Engineer: The target is a bacterial protein containing a PadR transcription regulator N-terminal domain: MEHQELLSGFIRPHVLHHAAEGNLYGNWMIEELAHHGYRISPGTLYPMLHAMERKGYLTSRVERAGRSQRRIYRATPYGMEALTMAREKIRELFHEVAPEDRGA

The starting binder is a nanobody: EVQLVESGGGVVQPGGSLRLSCAASGFTISSNIMYWYRQAAGIERELIAAITRVGTTYYVDSVKGRFTISRDNSENTMYLQMNSLRAEDTGLYYCARIRPNAPPRDVDTGRGLSWGQGTLVTVSS

Backbone model:
Amino acid sequence: MEHQELLSGFIRPHVLHHAAEGNLYGNWMIEELAHHGYRISPGTLYPMLHAMERKGYLTSRVERAGRSQRRIYRATPYGMEALTMAREKIRELFHEVAPEDRGA
Amino acid sequence: EVQLVESGGGVVQPGGSLRLSCAASGFTISSNIMYWYRQAAGIERELIAAITRVGTTYYVDSVKGRFTISRDNSENTMYLQMNSLRAEDTGLYYCARIRPNAPPRDVDTGRGLSWGQGTLVTVSS
Repeated sequence: MEHQELLSGFIRPHVLHHAAEGNLYGNWMIEELAHHGYRISPGTLYPMLHAMERKGYLTSRVERAGRSQRRIYRATPYGMEALTMAREKIRELFHEVAPEDRGA
Repeated sequence: EVQLVESGGGVVQPGGSLRLSCAASGFTISSNIMYWYRQAAGIERELIAAITRVGTTYYVDSVKGRFTISRDNSENTMYLQMNSLRAEDTGLYYCARIRPNAPPRDVDTGRGLSWGQGTLVTVSS
């Protein structure tokens, strides 16, 4: 919880990773991020997902769930390209800031 | 001056295979995200596969595991290997790239894409 402003920079790569693996639901993503120690409200996450869709990283569709509707997201080809590049940068950063862990 | 030419379409039985080619001229295939779309009669073109500039591949669920996109940068050509073909795979197959200066989100709508002429695939019987 402490230092959340600094660490929130990792939320979008998490989102993109899961959207590349399969269907991404906003409520599920809130719970998944919480398991990683990121506390994010629906009022913050859903605008972030919308912005990522506007920028071309995600696409979405509305799916019926009984009497209600939910929006599901998937990574686009542009998003998958961005994720591949992000993974390379994360690997480089890990090497620089935590070199002893690489040896294990 | 920019051209995309699809080839390799034909008539095939269900369960059969075809390999489509997309020969590009006027631009470098590896400097673009390249897409395959298909169009059944009376339906809008739909994205089915893509290969990114860094080589990452993308497939829609209906073709995943059956179709394989690849490219040969030395020949400036993209390929679509189609296995386990089904009647619902019948249609015109187009290769495409996003036009220079078009926003990336236009790919989802088909706007902002440069298209080839298409190659017909018929899966009959």

How does it sit?

Analyst: Numbering each chain sequentially, without an antibody scheme, binder Y35, L47, A50 and Y58 surround target P77. In CDR2, R53 forms a salt bridge and a backbone hydrogen bond with target E81, while T56 hydrogen-bonds to target T84. Framework D61 pairs with target R74, and CDR3 reaches target R54, T59 and Y78. All structures and effects here are computed predictions, not measurements.

Engineer: Call the best design so far the template, and compare each variant with it. What does Y58F do?

Analyst: It is predicted to be neutral, so the template stays. This CDR2 ring still rests on target P77 and M80, though it loses T76. The tyrosine hydroxyl appears dispensable.

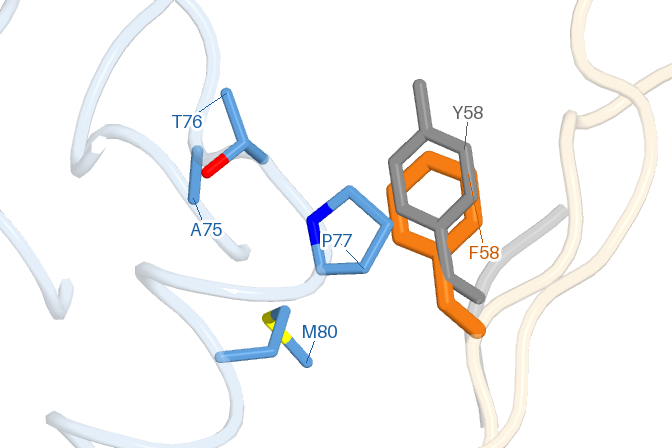
Y58F, with the old side chain gray, the new one orange, and target A75, T76, P77 and M80 blue. Each close-up shows one of several predicted models, with close polar atoms joined by dashes; the text follows the consensus of the predictions, so the two can differ.

Engineer: And T57M, next door?

Analyst: The edit is predicted to be harmless, but brings no gain and is dropped. Both threonine and methionine only graze target M80, so the longer chain finds no new packing.

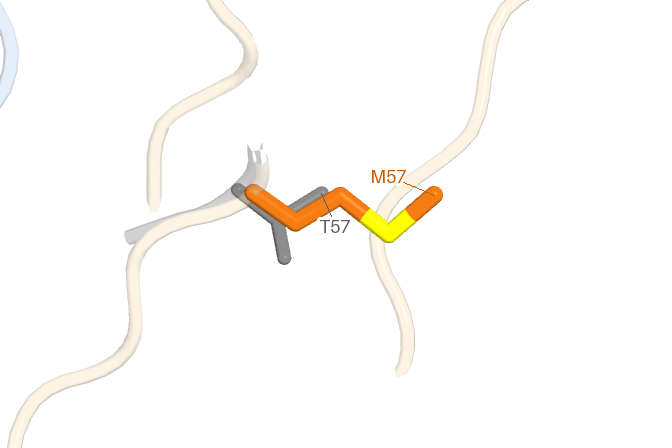
T57M, with no target residue close enough to draw.

Engineer: What about T56Q?

Analyst: That is a large predicted loss. Threonine lies against target M80 and hydrogen-bonds to T84, whereas the glutamine variant has no reliable placement. Glutamine can form hydrogen bonds too, but its polar end probably reaches too far for this spot.

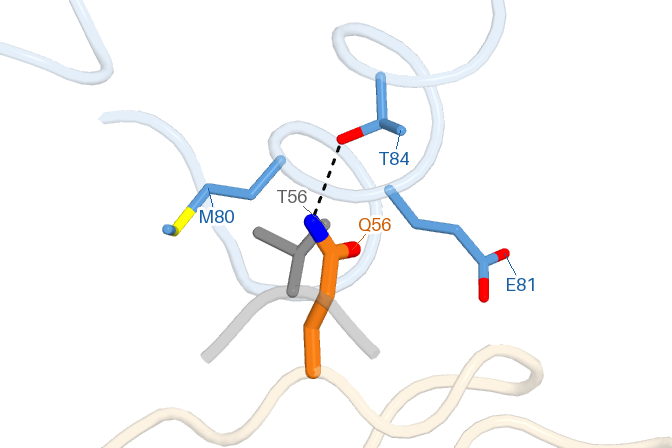
T56Q beside target M80, E81 and T84.

Engineer: How does V54Y fare, also in CDR2?

Analyst: It is predicted to bind worse. Valine touches target T84, and tyrosine adds E81 and M85. However, binder T56 loses its packing with target M80, and binder Y58 with target T76. The bulky ring may win its contacts by displacing the rest of the loop.

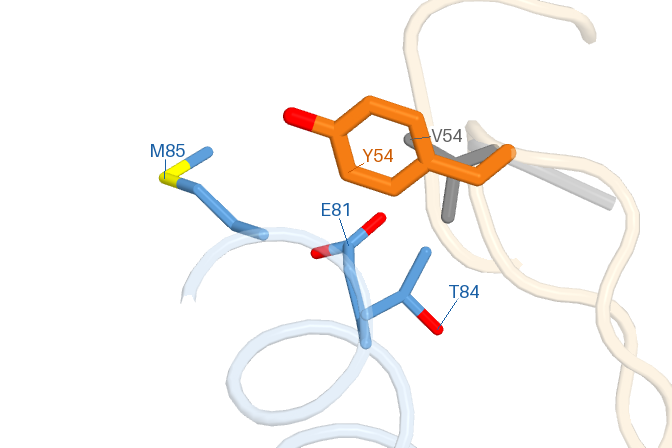
V54Y with target E81, T84 and M85.

Engineer: What happens with A50F+Y58Q?

Analyst: The pair is predicted to destabilize the complex severely. Both original residues meet target P77, and no dependable pose remains after the edits. Phenylalanine could crowd the proline, and glutamine removes an aromatic face, but their effects cannot be separated.

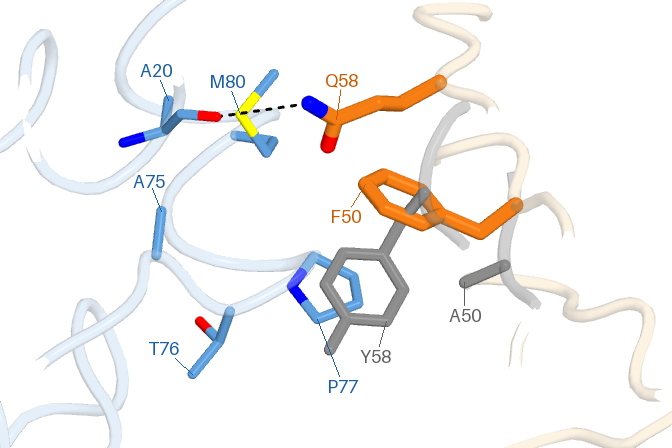
A50F+Y58Q with target A20, A75, T76, P77 and M80.

Engineer: And R53P?

Analyst: It is predicted to be strongly deleterious, leaving the binder's position uncertain. Arginine holds target E81 through both side chain and backbone. Proline has neither a positive charge nor a backbone NH, so it plausibly removes both links.

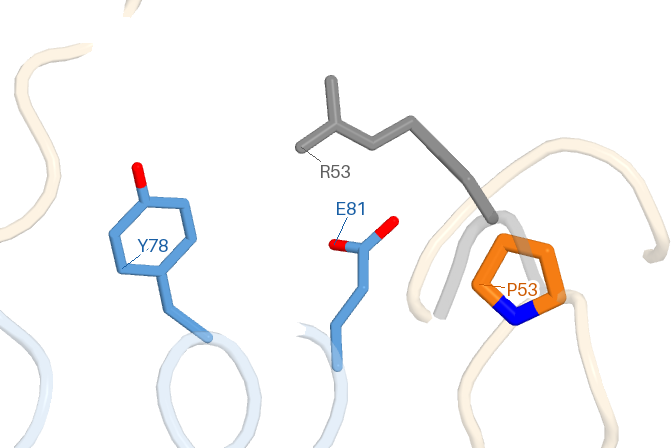
R53P near target Y78 and E81.

Engineer: What comes of I33H+Y58F?

Analyst: A large predicted loss, with no trustworthy pose. In the template, I33 of CDR1 lies against target Y78 and E81. Since Y58F alone is neutral, suspicion falls on the polar histidine replacing a hydrophobic contact, though the combination could matter.

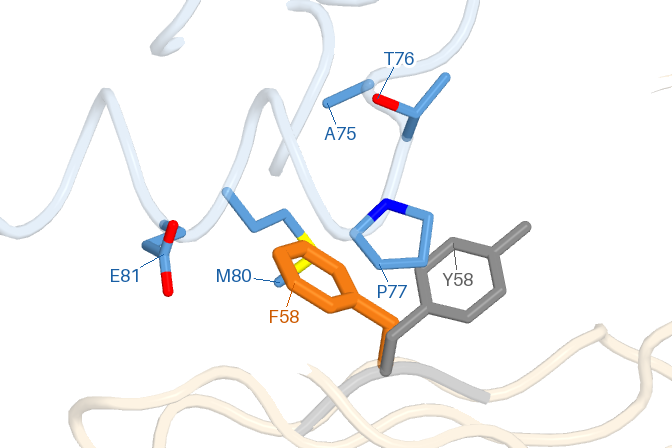
Y58F from I33H+Y58F, laid onto the template's pose, with target A75, T76, P77, M80 and E81.

Engineer: How about V54W+T56S?

Analyst: This variant is predicted to bind far worse and cannot be placed with confidence. Both original residues contact target T84. Tryptophan may be too bulky there, while serine keeps a hydroxyl but lacks the methyl that may support packing against target M80. Either edit could be responsible.

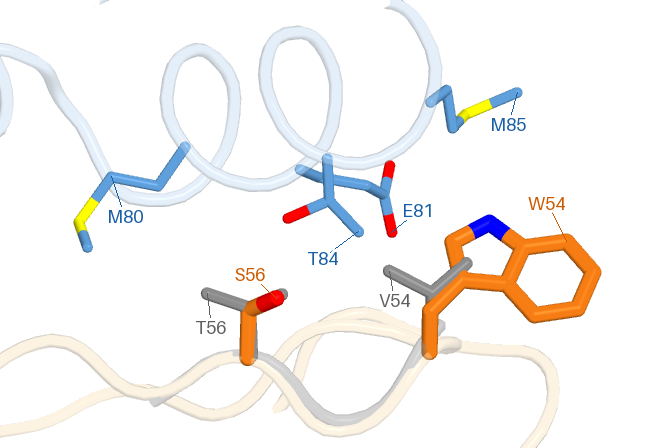
V54W+T56S, laid onto the template's pose, with target M80, E81, T84 and M85.

Engineer: What does I33M do?

Analyst: It is predicted to be neutral, and the starting design remains the template. Methionine trades target Y78 and E81 for P77. Meanwhile binder V54 picks up target E81, and binder Y58 loses target M80. A flexible hydrophobic chain seems to redistribute the packing without improving it.

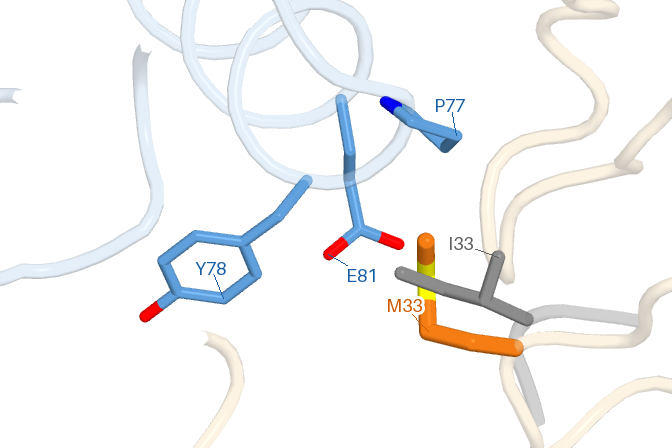
I33M with target P77, Y78 and E81.

Engineer: And Y58W?

Analyst: That is a predicted gain, and it enters the template. Tryptophan keeps target T76 and P77, gives up M80, and hydrogen-bonds to the backbone of A75. The indole probably suits this spot because it combines a broad packing face with an NH that can reach a backbone carbonyl.

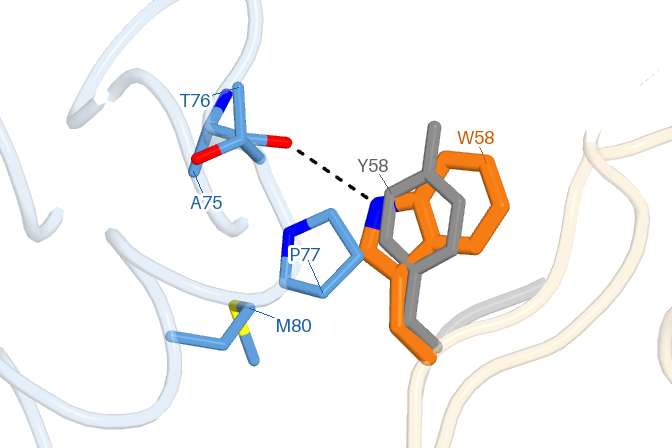
Y58W with target A75, T76, P77 and M80.

Engineer: What about T57L+D108M?

Analyst: Together they are predicted to stabilize the complex, and both are carried forward. In CDR3, D108 hydrogen-bonds to target T59 in the starting design but only brushes it in this template. Methionine settles against target T59 and T76, perhaps using their methyl groups. Leucine, like threonine, hardly reaches target M80. The contacts point toward D108M, but neither edit is isolated.

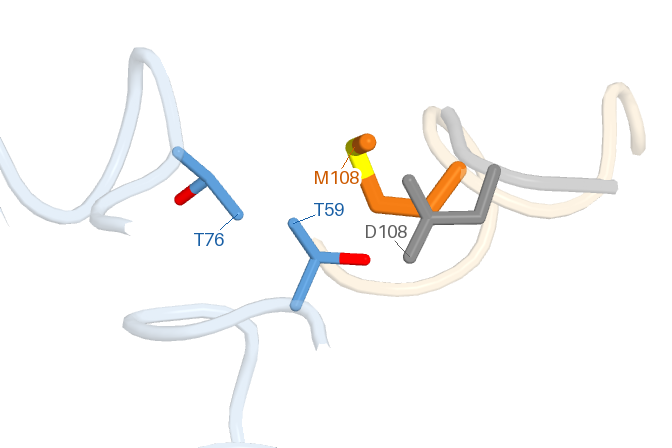
D108M beside target T59 and T76.

Engineer: Does N101G change anything?

Analyst: It is predicted to be neutral and is left out. Neither residue at this CDR3 position keeps a lasting contact with the target, which fits that result.

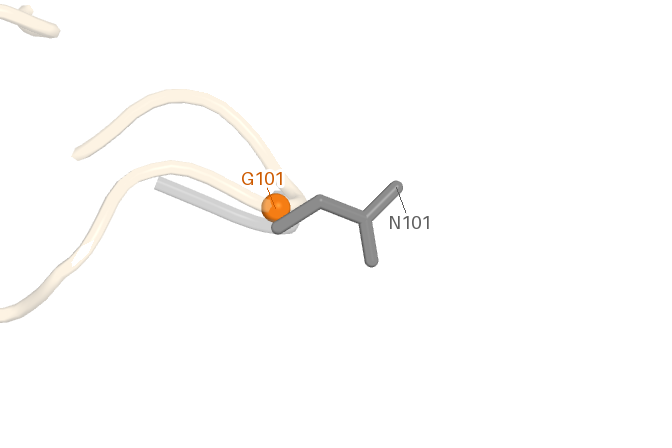
N101G, with no target residue near enough to show.

Engineer: And R105S, in the same loop?

Analyst: The edit is predicted to be harmless, with no gain to carry forward. Arginine rests against target R54, while serine only skims R54 and G56. That packing may be worth little, possibly because it brings two positive side chains together.

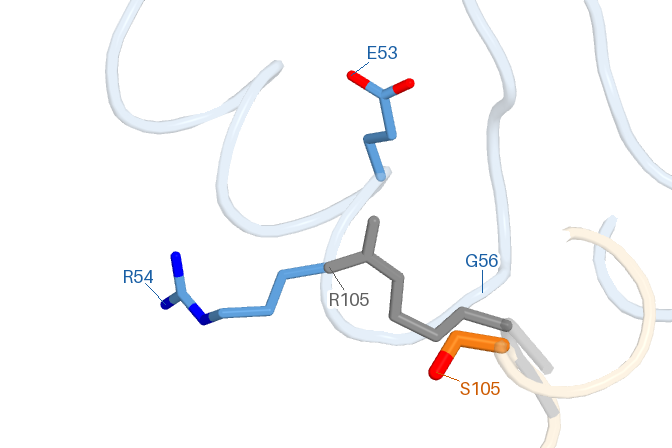
R105S with target E53, R54 and G56.

Engineer: How does W58T compare?

Analyst: It is predicted to be harmful. Threonine touches target P77 and M80 but loses the hydrogen bond to the A75 backbone. Its short side chain presumably cannot replace the indole's reach or surface.

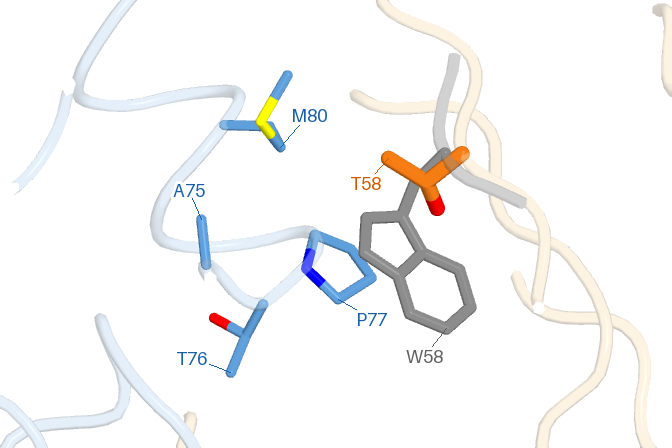
W58T with target A75, T76, P77 and M80.

Engineer: What about R53H?

Analyst: The predicted loss is large. Histidine still touches and hydrogen-bonds to target E81, but the salt bridge and backbone hydrogen bond disappear. Histidine is shorter and mostly uncharged, which suggests that this glutamate needs more than a polar neighbor.

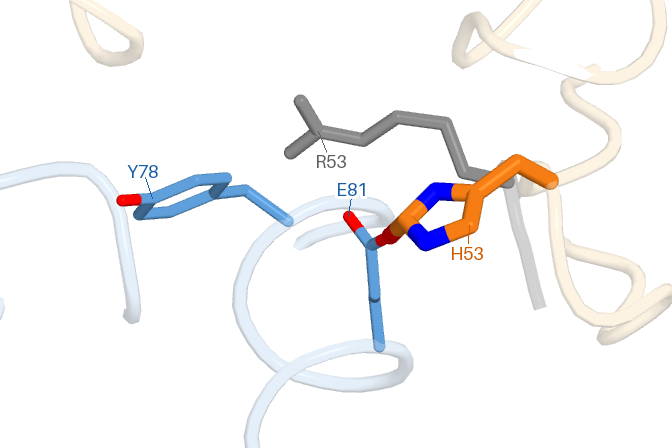
R53H near target Y78 and E81.

Engineer: And Y35E, in CDR1?

Analyst: It is predicted to destabilize the complex greatly. Tyrosine lies against target P77, and with glutamate no convincing pose emerges. Aromatic rings pack well on proline, whereas burying a carboxylate there would probably be costly.

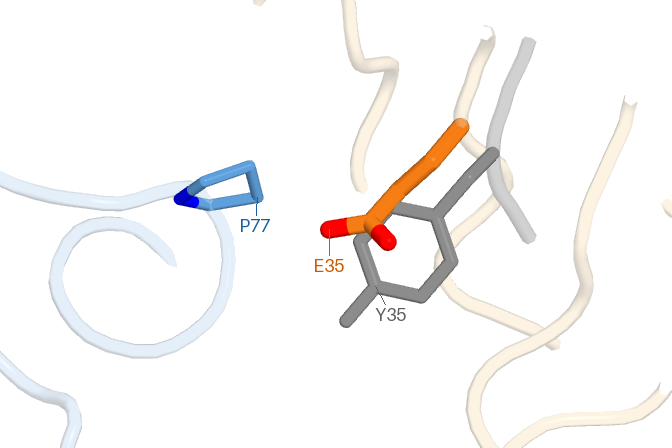
Y35E beside target P77.

Engineer: What does W58M give?

Analyst: A variant predicted to bind far worse. Methionine contacts target P77 and M80 but lacks the bond to A75, so hydrophobicity alone seems insufficient. The contacts do not explain why the loss exceeds threonine's.

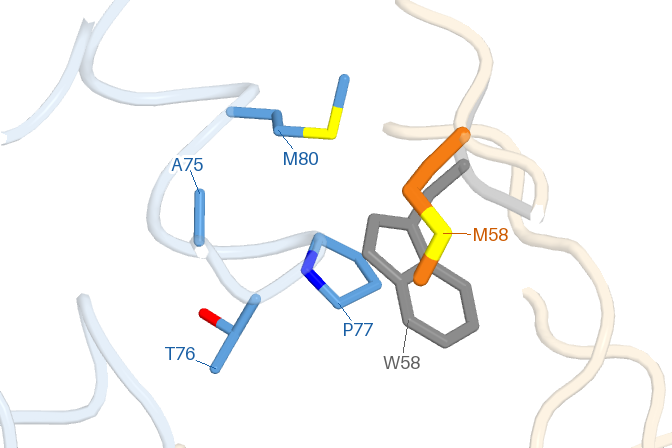
W58M with target A75, T76, P77 and M80.

Engineer: How about G110A, in CDR3?

Analyst: It is predicted to be beneficial and joins the template. Neither residue makes a persistent target contact, so contacts offer no explanation. Alanine restricts the backbone more than glycine and might steady the loop.

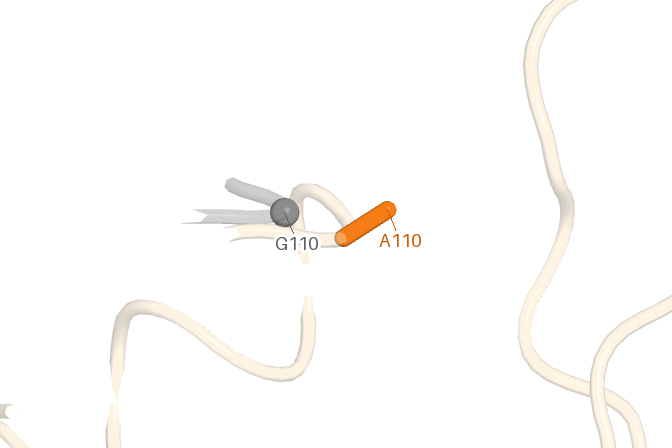
G110A, with no target residue within drawing range.

Engineer: And R105Y?

Analyst: That edit is predicted to be deleterious, so arginine stays. Packing against target R54 gives way to glancing contacts with E53, R54 and G56, and binder W58 loses target T76. Since serine is tolerated here, the likelier cause is the rigid ring disturbing the fit, rather than the missing arginine.

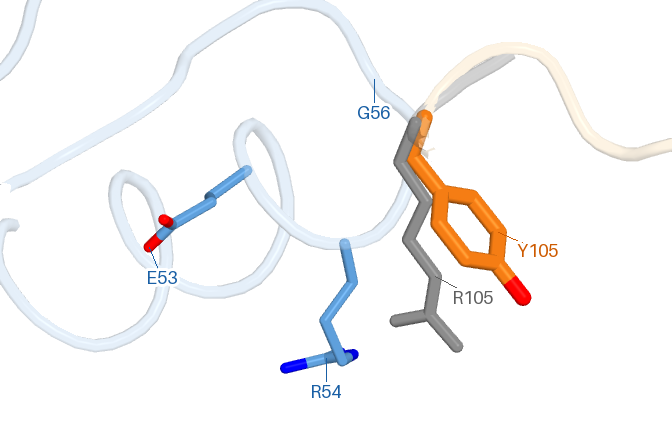
R105Y with target E53, R54 and G56.

Engineer: Which design comes out best overall?

Analyst: The one carrying T57L+Y58W+D108M+G110A. It has a confidently modelled interface and is predicted to bind far better than the start. Its sequence is: EVQLVESGGGVVQPGGSLRLSCAASGFTISSNIMYWYRQAAGIERELIAAITRVGTLWYVDSVKGRFTISRDNSENTMYLQMNSLRAEDTGLYYCARIRPNAPPRDVMTARGLSWGQGTLVTVSS

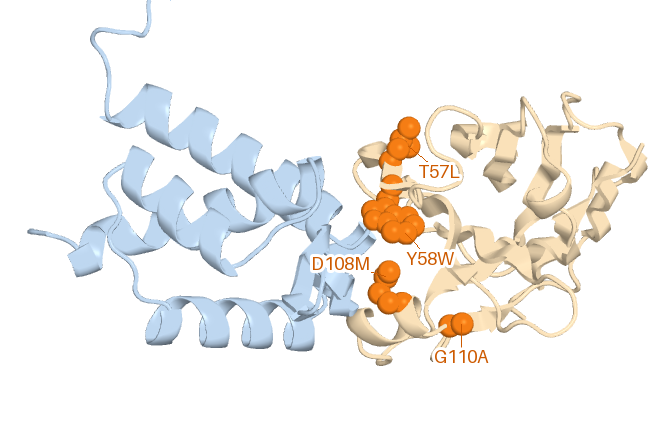
The whole final complex, with the target pale blue, the binder pale orange, and side chains that differ from the start as orange spheres.

Engineer: So what does this target want from a binder?

Analyst: The predictions favor a hydrophobic, partly aromatic cradle for target P77, built from binder Y35, L47, A50 and W58, with the tryptophan also bonding to the backbone of target A75. They favor arginine at binder position 53 to pair with target E81, and threonine at 56 to meet target M80 and T84. Elsewhere on the binder, they prefer compact valine at 54 and accept isoleucine or methionine at 33. L57 and M108 help as a pair, and A110 helps without steady contact.

They argue against putting a charge at binder position 35, removing the charge at 53, lengthening 56 to glutamine, giving up the aromatic ring at 58, or adding bulky rings at 54 or 105.